The target is bacterial aspartate 1-decarboxylase.

Target sequence: MYRRMLKSKIHRARITGCELHYEGSIAIDESLLRASNILPFEQVDVYNVNNGARFSTYVIPAPPGSGEVRLNGAAARLGMPGDIVIIASYCMVDEVSLQLGTFRPVMVYVNEDNRITSVKEITDLWAGLDFSEKRVAF

Starting nanobody, numbered sequentially along the chain: QVQLVQSGGGLVQAGGSLRLSCAASVRLSDLLVVGWYRQAPGKQRELVADIYIPNSIKYADSGKGRFTISRDNAKNTVYLQMNRLKPEDTAVYYCHAELLDSKGEQAWGQGTQVTVSS

Predicted starting complex, target first:
């Protein structure tokens, strides 16, 4: 049996642009994609902290180190520059891998310029997350 | 400043193997990315392979299937295993890194010559 598990998230990145008339996608700084194990054209879910919107789209890469997070196409209606989003990727994991403890979700944390400040692999699924994480203000 | 000290390389016959090493002056977990570039005579420096934290590996097409990047976190060392070497792999190989929490600070190793004779 397979379970759909969180593979990675990019936590509280800032939208840097919106282009309504571009082909639908989300453009994301390649450094963020590499650290979060997300491939170009992979589907991601986007959760907008500012307005509560939740949507799915596919990823295209932006220059590494650019800090770019751009909503293209219809997604541009679901946020605006400066909004904070959580970008989540999911994968199918078999029960054996979960029972063996080999599955490790990845948490990618960024500053206000979308530069990676830490990357955390979850090694104990039942330990949960430390809810004393960084405040919204940097 | 991050320092990258390279070793390995040299002259090898076509079909042979070499392993390049790159020792970092910081923990590998402090690096956003570490990897290998090469520059052949008259050509631009090109990516060979790199590792983004925590475990994202990318290979350039030129060495895919023949080259393997790996690391030893205890020794702060990154390796490039090159198998089935061809004369076109002849180049100076450079180790490269970028700090995870820096303002984009990058470091380059001193370079090592790899020469593959036919």
């Amino acid at each position: 049996m397979y379970r759909r598990m969180l593979k990675s998230k990019i936590h509280r990145a800032r939208i840097t642009g919106c282009e309504l008339h571009y082909e639908g996608s989300i453009a994301i700084d390649e450094s963020l994609l590499r650290a979060s194990n997300i491939l170009p054209f992979e589907q991601v879910d986007v959760y907008n902290v500012n307005n509560g919107a939740r949507f799915s789209t596919y990823v295209i890469p932006a220059p590494p180190g650019s800090g770019e997070v751009r909503l293209n196409g219809a997604a541009a209606r679901l946020g605006m520059p400066g909004d904070i989003v959580i970008i989540a990727s999911y994968c199918m994991v078999d029960e054996v891998s979960l029972q063996l403890g080999t599955f490790r979700p990845v948490m990618v944390y960024v500053n206000e310029d979308n530069r990676i400040t830490s990357v955390k692999e979850i090694t104990d699924l039942w330990a949960g997350l430390d809810f004393s994480e960084k405040r919204v203000a940097f | 400043q991050v320092q990258l000290v390279q070793s390995g390389g040299g002259l090898v016959q076509a079909g042979g193997s070499l392993r390049l090493s790159c020792a970092a002056s910081v923990r590998l977990s402090d690096l956003l990315v570490v990897g290998w570039y090469r520059q052949a005579p008259g050509k631009q420096r090109e990516l060979v392979a790199d590792i983004y934290i925590p475990n994202s590996i990318k290979y350039a097409d030129s060495g895919k299937g023949r080259f393997t990047i790996s690391r030893d976190n205890a020794k702060n060392t990154v390796y490039l295993q090159m198998n089935r070497l061809k004369p076109e792999d002849t180049a100076v190989y450079y180790c490269h890194a970028e700090l995870l929490d820096s303002k984009g600070e990058q470091a380059w190793g001193q370079g090592t010559q790899v020469t593959v004779s036919s």

All structures and changes in binding described here come from a structure prediction model and its assessment of the interface, not from laboratory measurement.

## Variant 1: I53V

The CDR2 edit I53V comes out ahead of the starting design in the prediction. The binder's Ile53 rests against Val119 on a target strand, and valine keeps that contact with one carbon fewer. Both side chains are hydrophobic and beta-branched, so the shorter may simply fit more comfortably, although the contacts alone do not explain the gain. This variant becomes the incumbent, the design on which further edits are made.

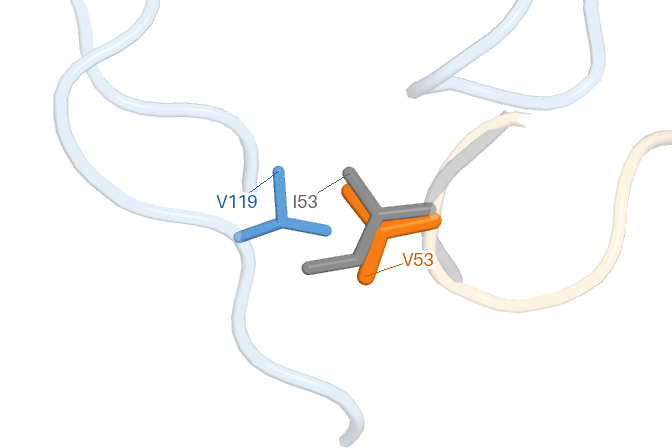
I53V beside target Val119, with the old side chain in gray, the new one in orange and the target in blue. Each close-up shows one of several predicted models, with close polar atoms joined by dashes; the discussion ignores those that don't recur across predictions.

## Variant 2: D50W

With D50W, also in CDR2, the modelled interface deteriorates sharply. The incumbent's Asp50 forms a salt bridge with Arg34 on a target helix, whereas the tryptophan variant cannot be placed on the target with confidence. The edit both removes a complementary charge and introduces a bulky ring system, and either could be responsible. Asp50 is retained.

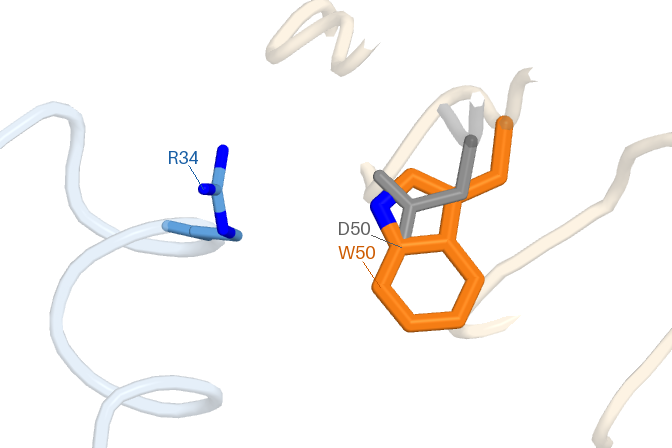
D50W shown with target Arg34.

## Variant 3: S56N+K103N

The pair S56N+K103N is superior to the incumbent by the score. In CDR2, Ser56 lies against target Arg34 and hydrogen-bonds to it through both backbone and side chain. Asn56 preserves these interactions, and its longer amide side chain adds a hydrogen bond to Asn37 in a target loop. In CDR3, residue 103 only grazes target Arg115, whether as lysine or asparagine, while the binder's Asp101 gains a contact with target Thr117.

The new hydrogen bond is a plausible source of the gain, but removing a positive charge near an arginine could also help, and the two effects cannot be separated. Both edits join Val53 in the incumbent.

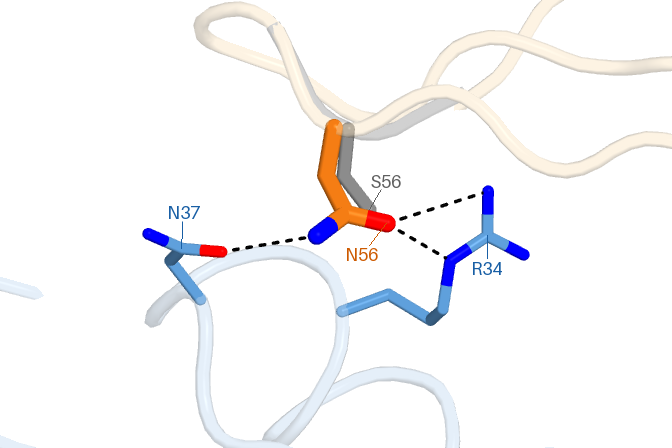
S56N shown with target Arg34 and Asn37.

## Variant 4: Y52F

Y52F is predicted to be deleterious. The binder's Tyr52, in CDR2, lays its ring against Ser31 and Arg34 of the target helix and hydrogen-bonds to Ser31. Phenylalanine keeps the packing and also touches target Ala35, but has no hydroxyl with which to make the bond.

Nearby, the binder's Pro54 picks up target Ala35 and its Asn55 bonds to target Glu121, while its Asn56 loses the bond to target Asn37. The new contacts apparently fail to compensate for those lost, and Tyr52 stays.

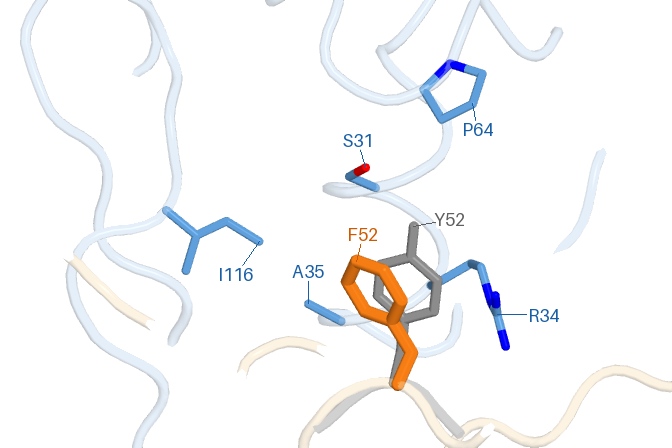
Y52F among target Ser31, Arg34, Ala35, Pro64 and Ile116.

## Variant 5: L32F+D101R

L32F+D101R comes out far behind in the prediction. In the incumbent, Leu32 of CDR1 makes a hydrophobic contact with target Ile116, and Asp101 of CDR3 sits against target Thr117. The variant yields no reliable arrangement of the complex, so its contacts cannot be read. Both edits add bulk and one reverses a charge, but this variant alone cannot apportion the blame. Neither is kept.

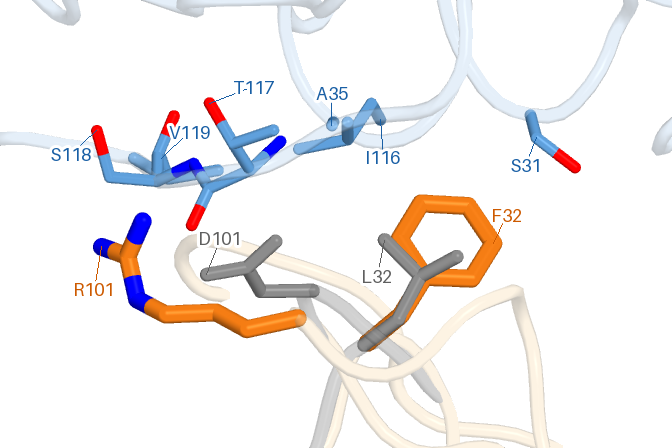
L32F+D101R laid onto the incumbent's pose, with target Ser31, Ala35 and Ile116 through Val119.

## Variant 6: L100F

The CDR3 edit L100F is inferior by the score. The binder's Leu100 covers target Ile116 and Thr117, and phenylalanine extends that coverage along the target strand to Ser118 and Val119. The broader contact does not account for the result. A flat, rigid ring may suit this surface less well than a branched aliphatic chain, even while touching more of it. Leu100 remains.

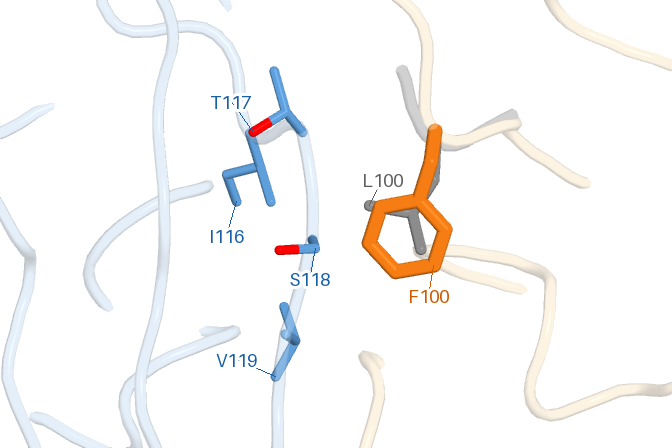
L100F alongside target Ile116, Thr117, Ser118 and Val119.

## Variant 7: Y52L+V53I

Combining Y52L+V53I is predicted to be damaging. Leucine at binder position 52 contacts target Ser31, Arg34 and Ala35 but cannot reproduce the tyrosine's hydrogen bond to Ser31. The restored Ile53 meets target Val119, as valine does. The binder's Pro54 trades target Val106 for Ala35, and its Asn56 again loses target Asn37.

The resemblance to Y52F suggests that the hydroxyl matters, but this variant also undoes an earlier favorable edit, so either change could contribute. The incumbent stands.

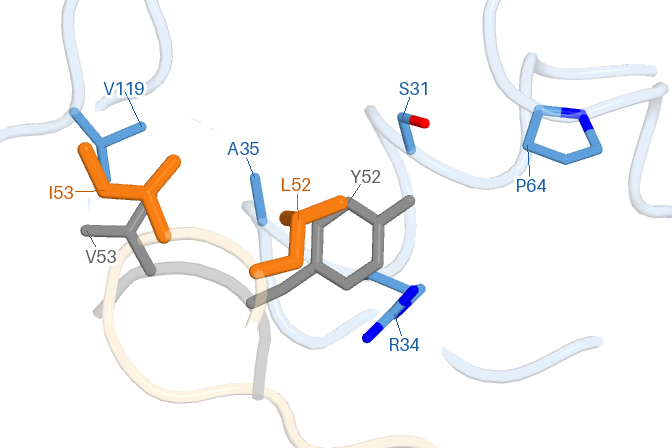
Y52L+V53I with target Ser31, Arg34, Ala35, Pro64 and Val119.

## Variant 8: D101F

With D101F, the modelled interface deteriorates greatly. The binder's Asp101 rests on target Thr117, whereas the larger phenylalanine only brushes it. Over in CDR2, Asn56 loses its side-chain hydrogen bonds to target Arg34 and Asn37. Replacing a small charged residue with an aromatic one may therefore shift how the whole nanobody sits, with consequences in another loop. The edit is discarded.

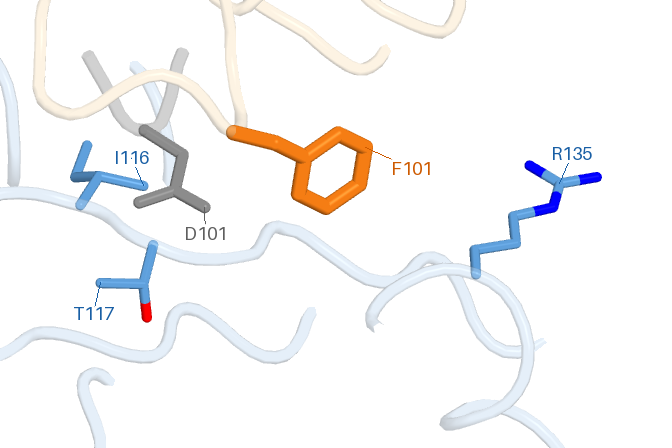
D101F near target Ile116, Thr117 and Arg135.

## Variant 9: N56Q+E98L

By the score, N56Q+E98L is far inferior to the incumbent. Glutamine at binder position 56 maintains the packing and hydrogen bonds with target Arg34, but its amide, one methylene farther out, no longer bonds to target Asn37.

Glu98 of CDR3 pairs with target Arg115 in the starting design, yet it has no persistent target contact in the incumbent, and neither does its leucine replacement. The loss could reflect the missing bond to Asn37, an indirect effect of removing the charge at 98, or both. Neither edit is carried forward.

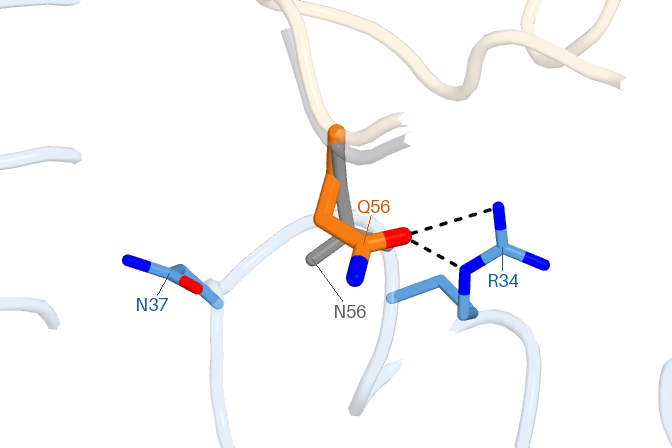
N56Q shown with target Arg34 and Asn37.

## Variant 10: L32V

L32V comes out behind in the prediction. Valine at this CDR1 position still touches target Ile116, but the binder's Asn56 loses its hydrogen bond to target Asn37. One reading is that the shorter side chain keeps its hydrophobic contact only through a small movement of the binder, which a directional hydrogen bond tolerates poorly. Leu32 is retained.

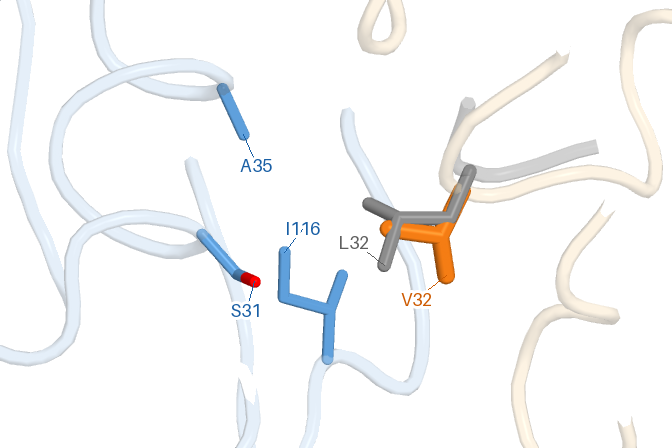
L32V with target Ser31, Ala35 and Ile116.

## Variant 11: L32F

On its own, L32F is predicted to be severely damaging. Where the binder's Leu32 fits against target Ile116, phenylalanine leaves the model without a dependable binding orientation. This edit is thus sufficient to produce the kind of failure seen with L32F+D101R, though that does not show D101R to be harmless. Since valine also falls short, the site seems to select for leucine's size and shape. The incumbent is unchanged.

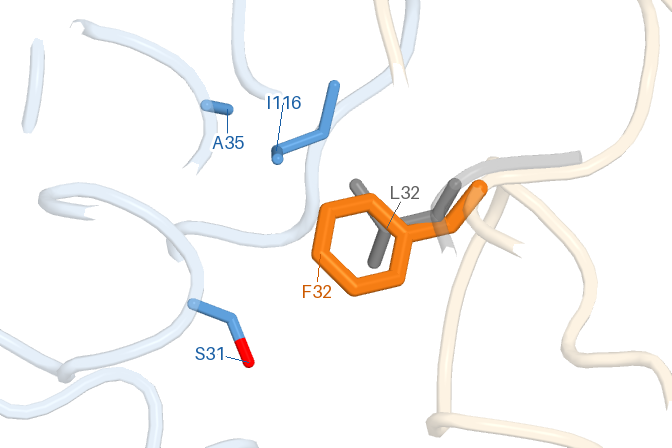
L32F with target Ser31, Ala35 and Ile116.

## Variant 12: V53I

The reversion V53I is inferior by the score. The binder's Val53 sits against target Val119, while isoleucine now makes only glancing contact with Val119 and Ala35. The neighboring binder residue Tyr52 also gains a contact with target Ala35, suggesting that the extra carbon displaces the loop. The result agrees with the first variant and shows that Y52L need not be the sole cause of the seventh's setback. Val53 stays.

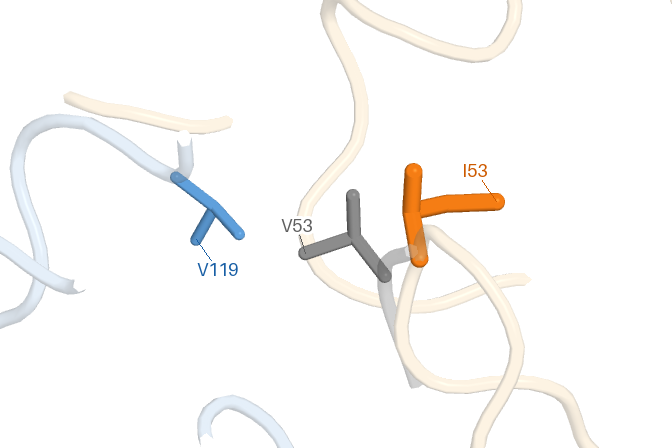
V53I beside target Val119.

## Variant 13: N56D

N56D is predicted to be deleterious. Aspartate at binder position 56 keeps the backbone hydrogen bond and packing with target Arg34 and forms a salt bridge to it, but loses the bond to target Asn37. A carboxylate cannot donate a hydrogen bond as an amide can. Arg34 is also already paired with the incumbent's Asp50, so another negative charge may offer little in return. Asn56 is kept.

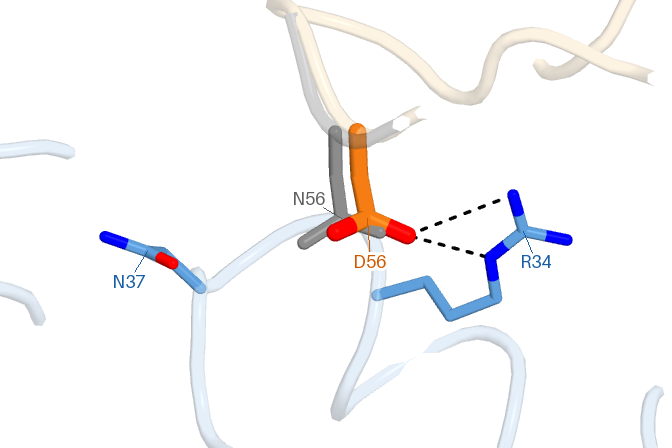
N56D shown with target Arg34 and Asn37.

## Variant 14: N56Y

N56Y falls far behind the incumbent in the prediction. The binder's compact Asn56 links target Arg34 and Asn37, whereas with tyrosine no trustworthy placement emerges. The ring is probably too large to serve in this polar site, although there are no new contacts from which to confirm it. The edit is dropped.

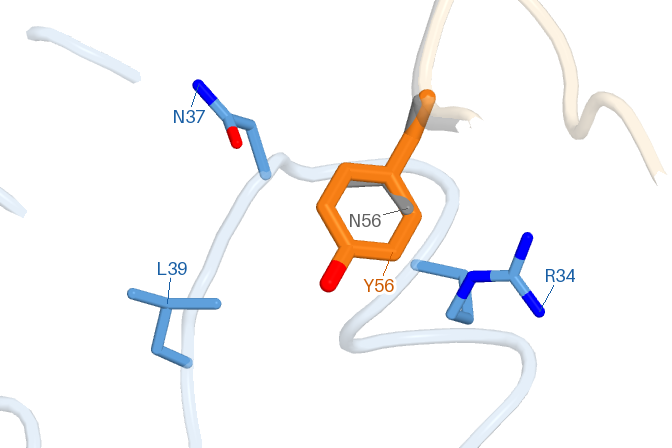
N56Y with target Arg34, Asn37 and Leu39.

## Variant 15: N103W

With N103W, the modelled interface deteriorates markedly. Tryptophan at this CDR3 position only skims target Arg115, just as asparagine does, while the binder's Asn56 loses its packing against target Arg34. The local contacts do not explain so large an effect, and the bulky indole may act indirectly by altering the loop's shape. Asn103 remains.

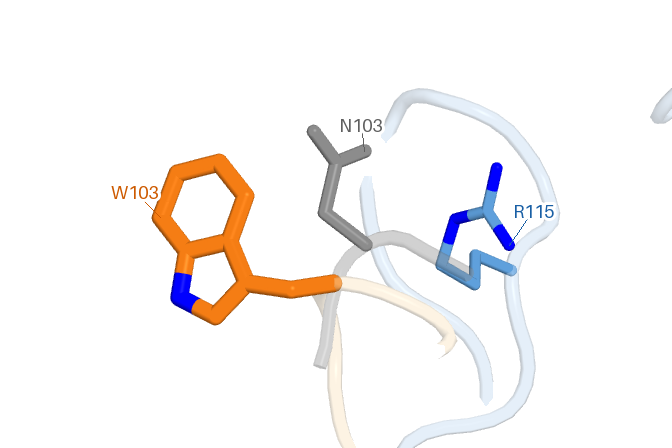
N103W beside target Arg115.

## The resulting design

The best design overall is variant 3, carrying I53V+S56N+K103N relative to the start. It is superior to the starting nanobody by the score, and its interface is predicted with moderate confidence.

Final sequence: QVQLVQSGGGLVQAGGSLRLSCAASVRLSDLLVVGWYRQAPGKQRELVADIYVPNNIKYADSGKGRFTISRDNAKNTVYLQMNRLKPEDTAVYYCHAELLDSNGEQAWGQGTQVTVSS

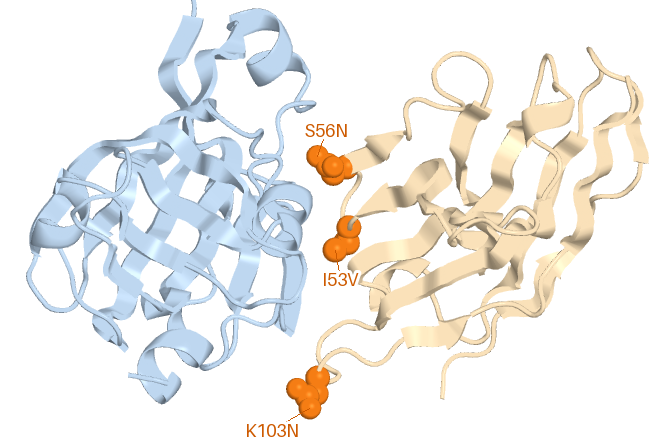
The final complex, with the target in pale blue, the binder in pale orange and the side chains of I53V+S56N+K103N as orange spheres.

The predictions favor a binder whose CDR2 meets the target helix with well-matched polar groups. The binder's Asp50 supplies a negative charge for target Arg34, and its Lys58 a positive one for target Glu30. Position 52 does best with tyrosine, whose ring lies on the helix while its hydroxyl bonds to target Ser31. Position 56 does best with asparagine, a short neutral amide that reaches both Arg34 and Asn37 of the target.

On the adjoining loop and strands, the predictions favor modestly sized side chains. The binder's Leu32 and Leu100 meet target Ile116, its Val53 meets target Val119, and its Pro54 lies against target Val106 and Glu121. At the margin, the small polar Asp101 and Asn103 of the binder are preferred to aromatic replacements.

The changes to avoid, by these predictions, are aromatic rings at binder positions 32, 50, 56, 100, 101 and 103, shortening Leu32, lengthening Val53, and giving up the hydrogen bonds to target Ser31 and Asn37 in exchange for more packing or another charge.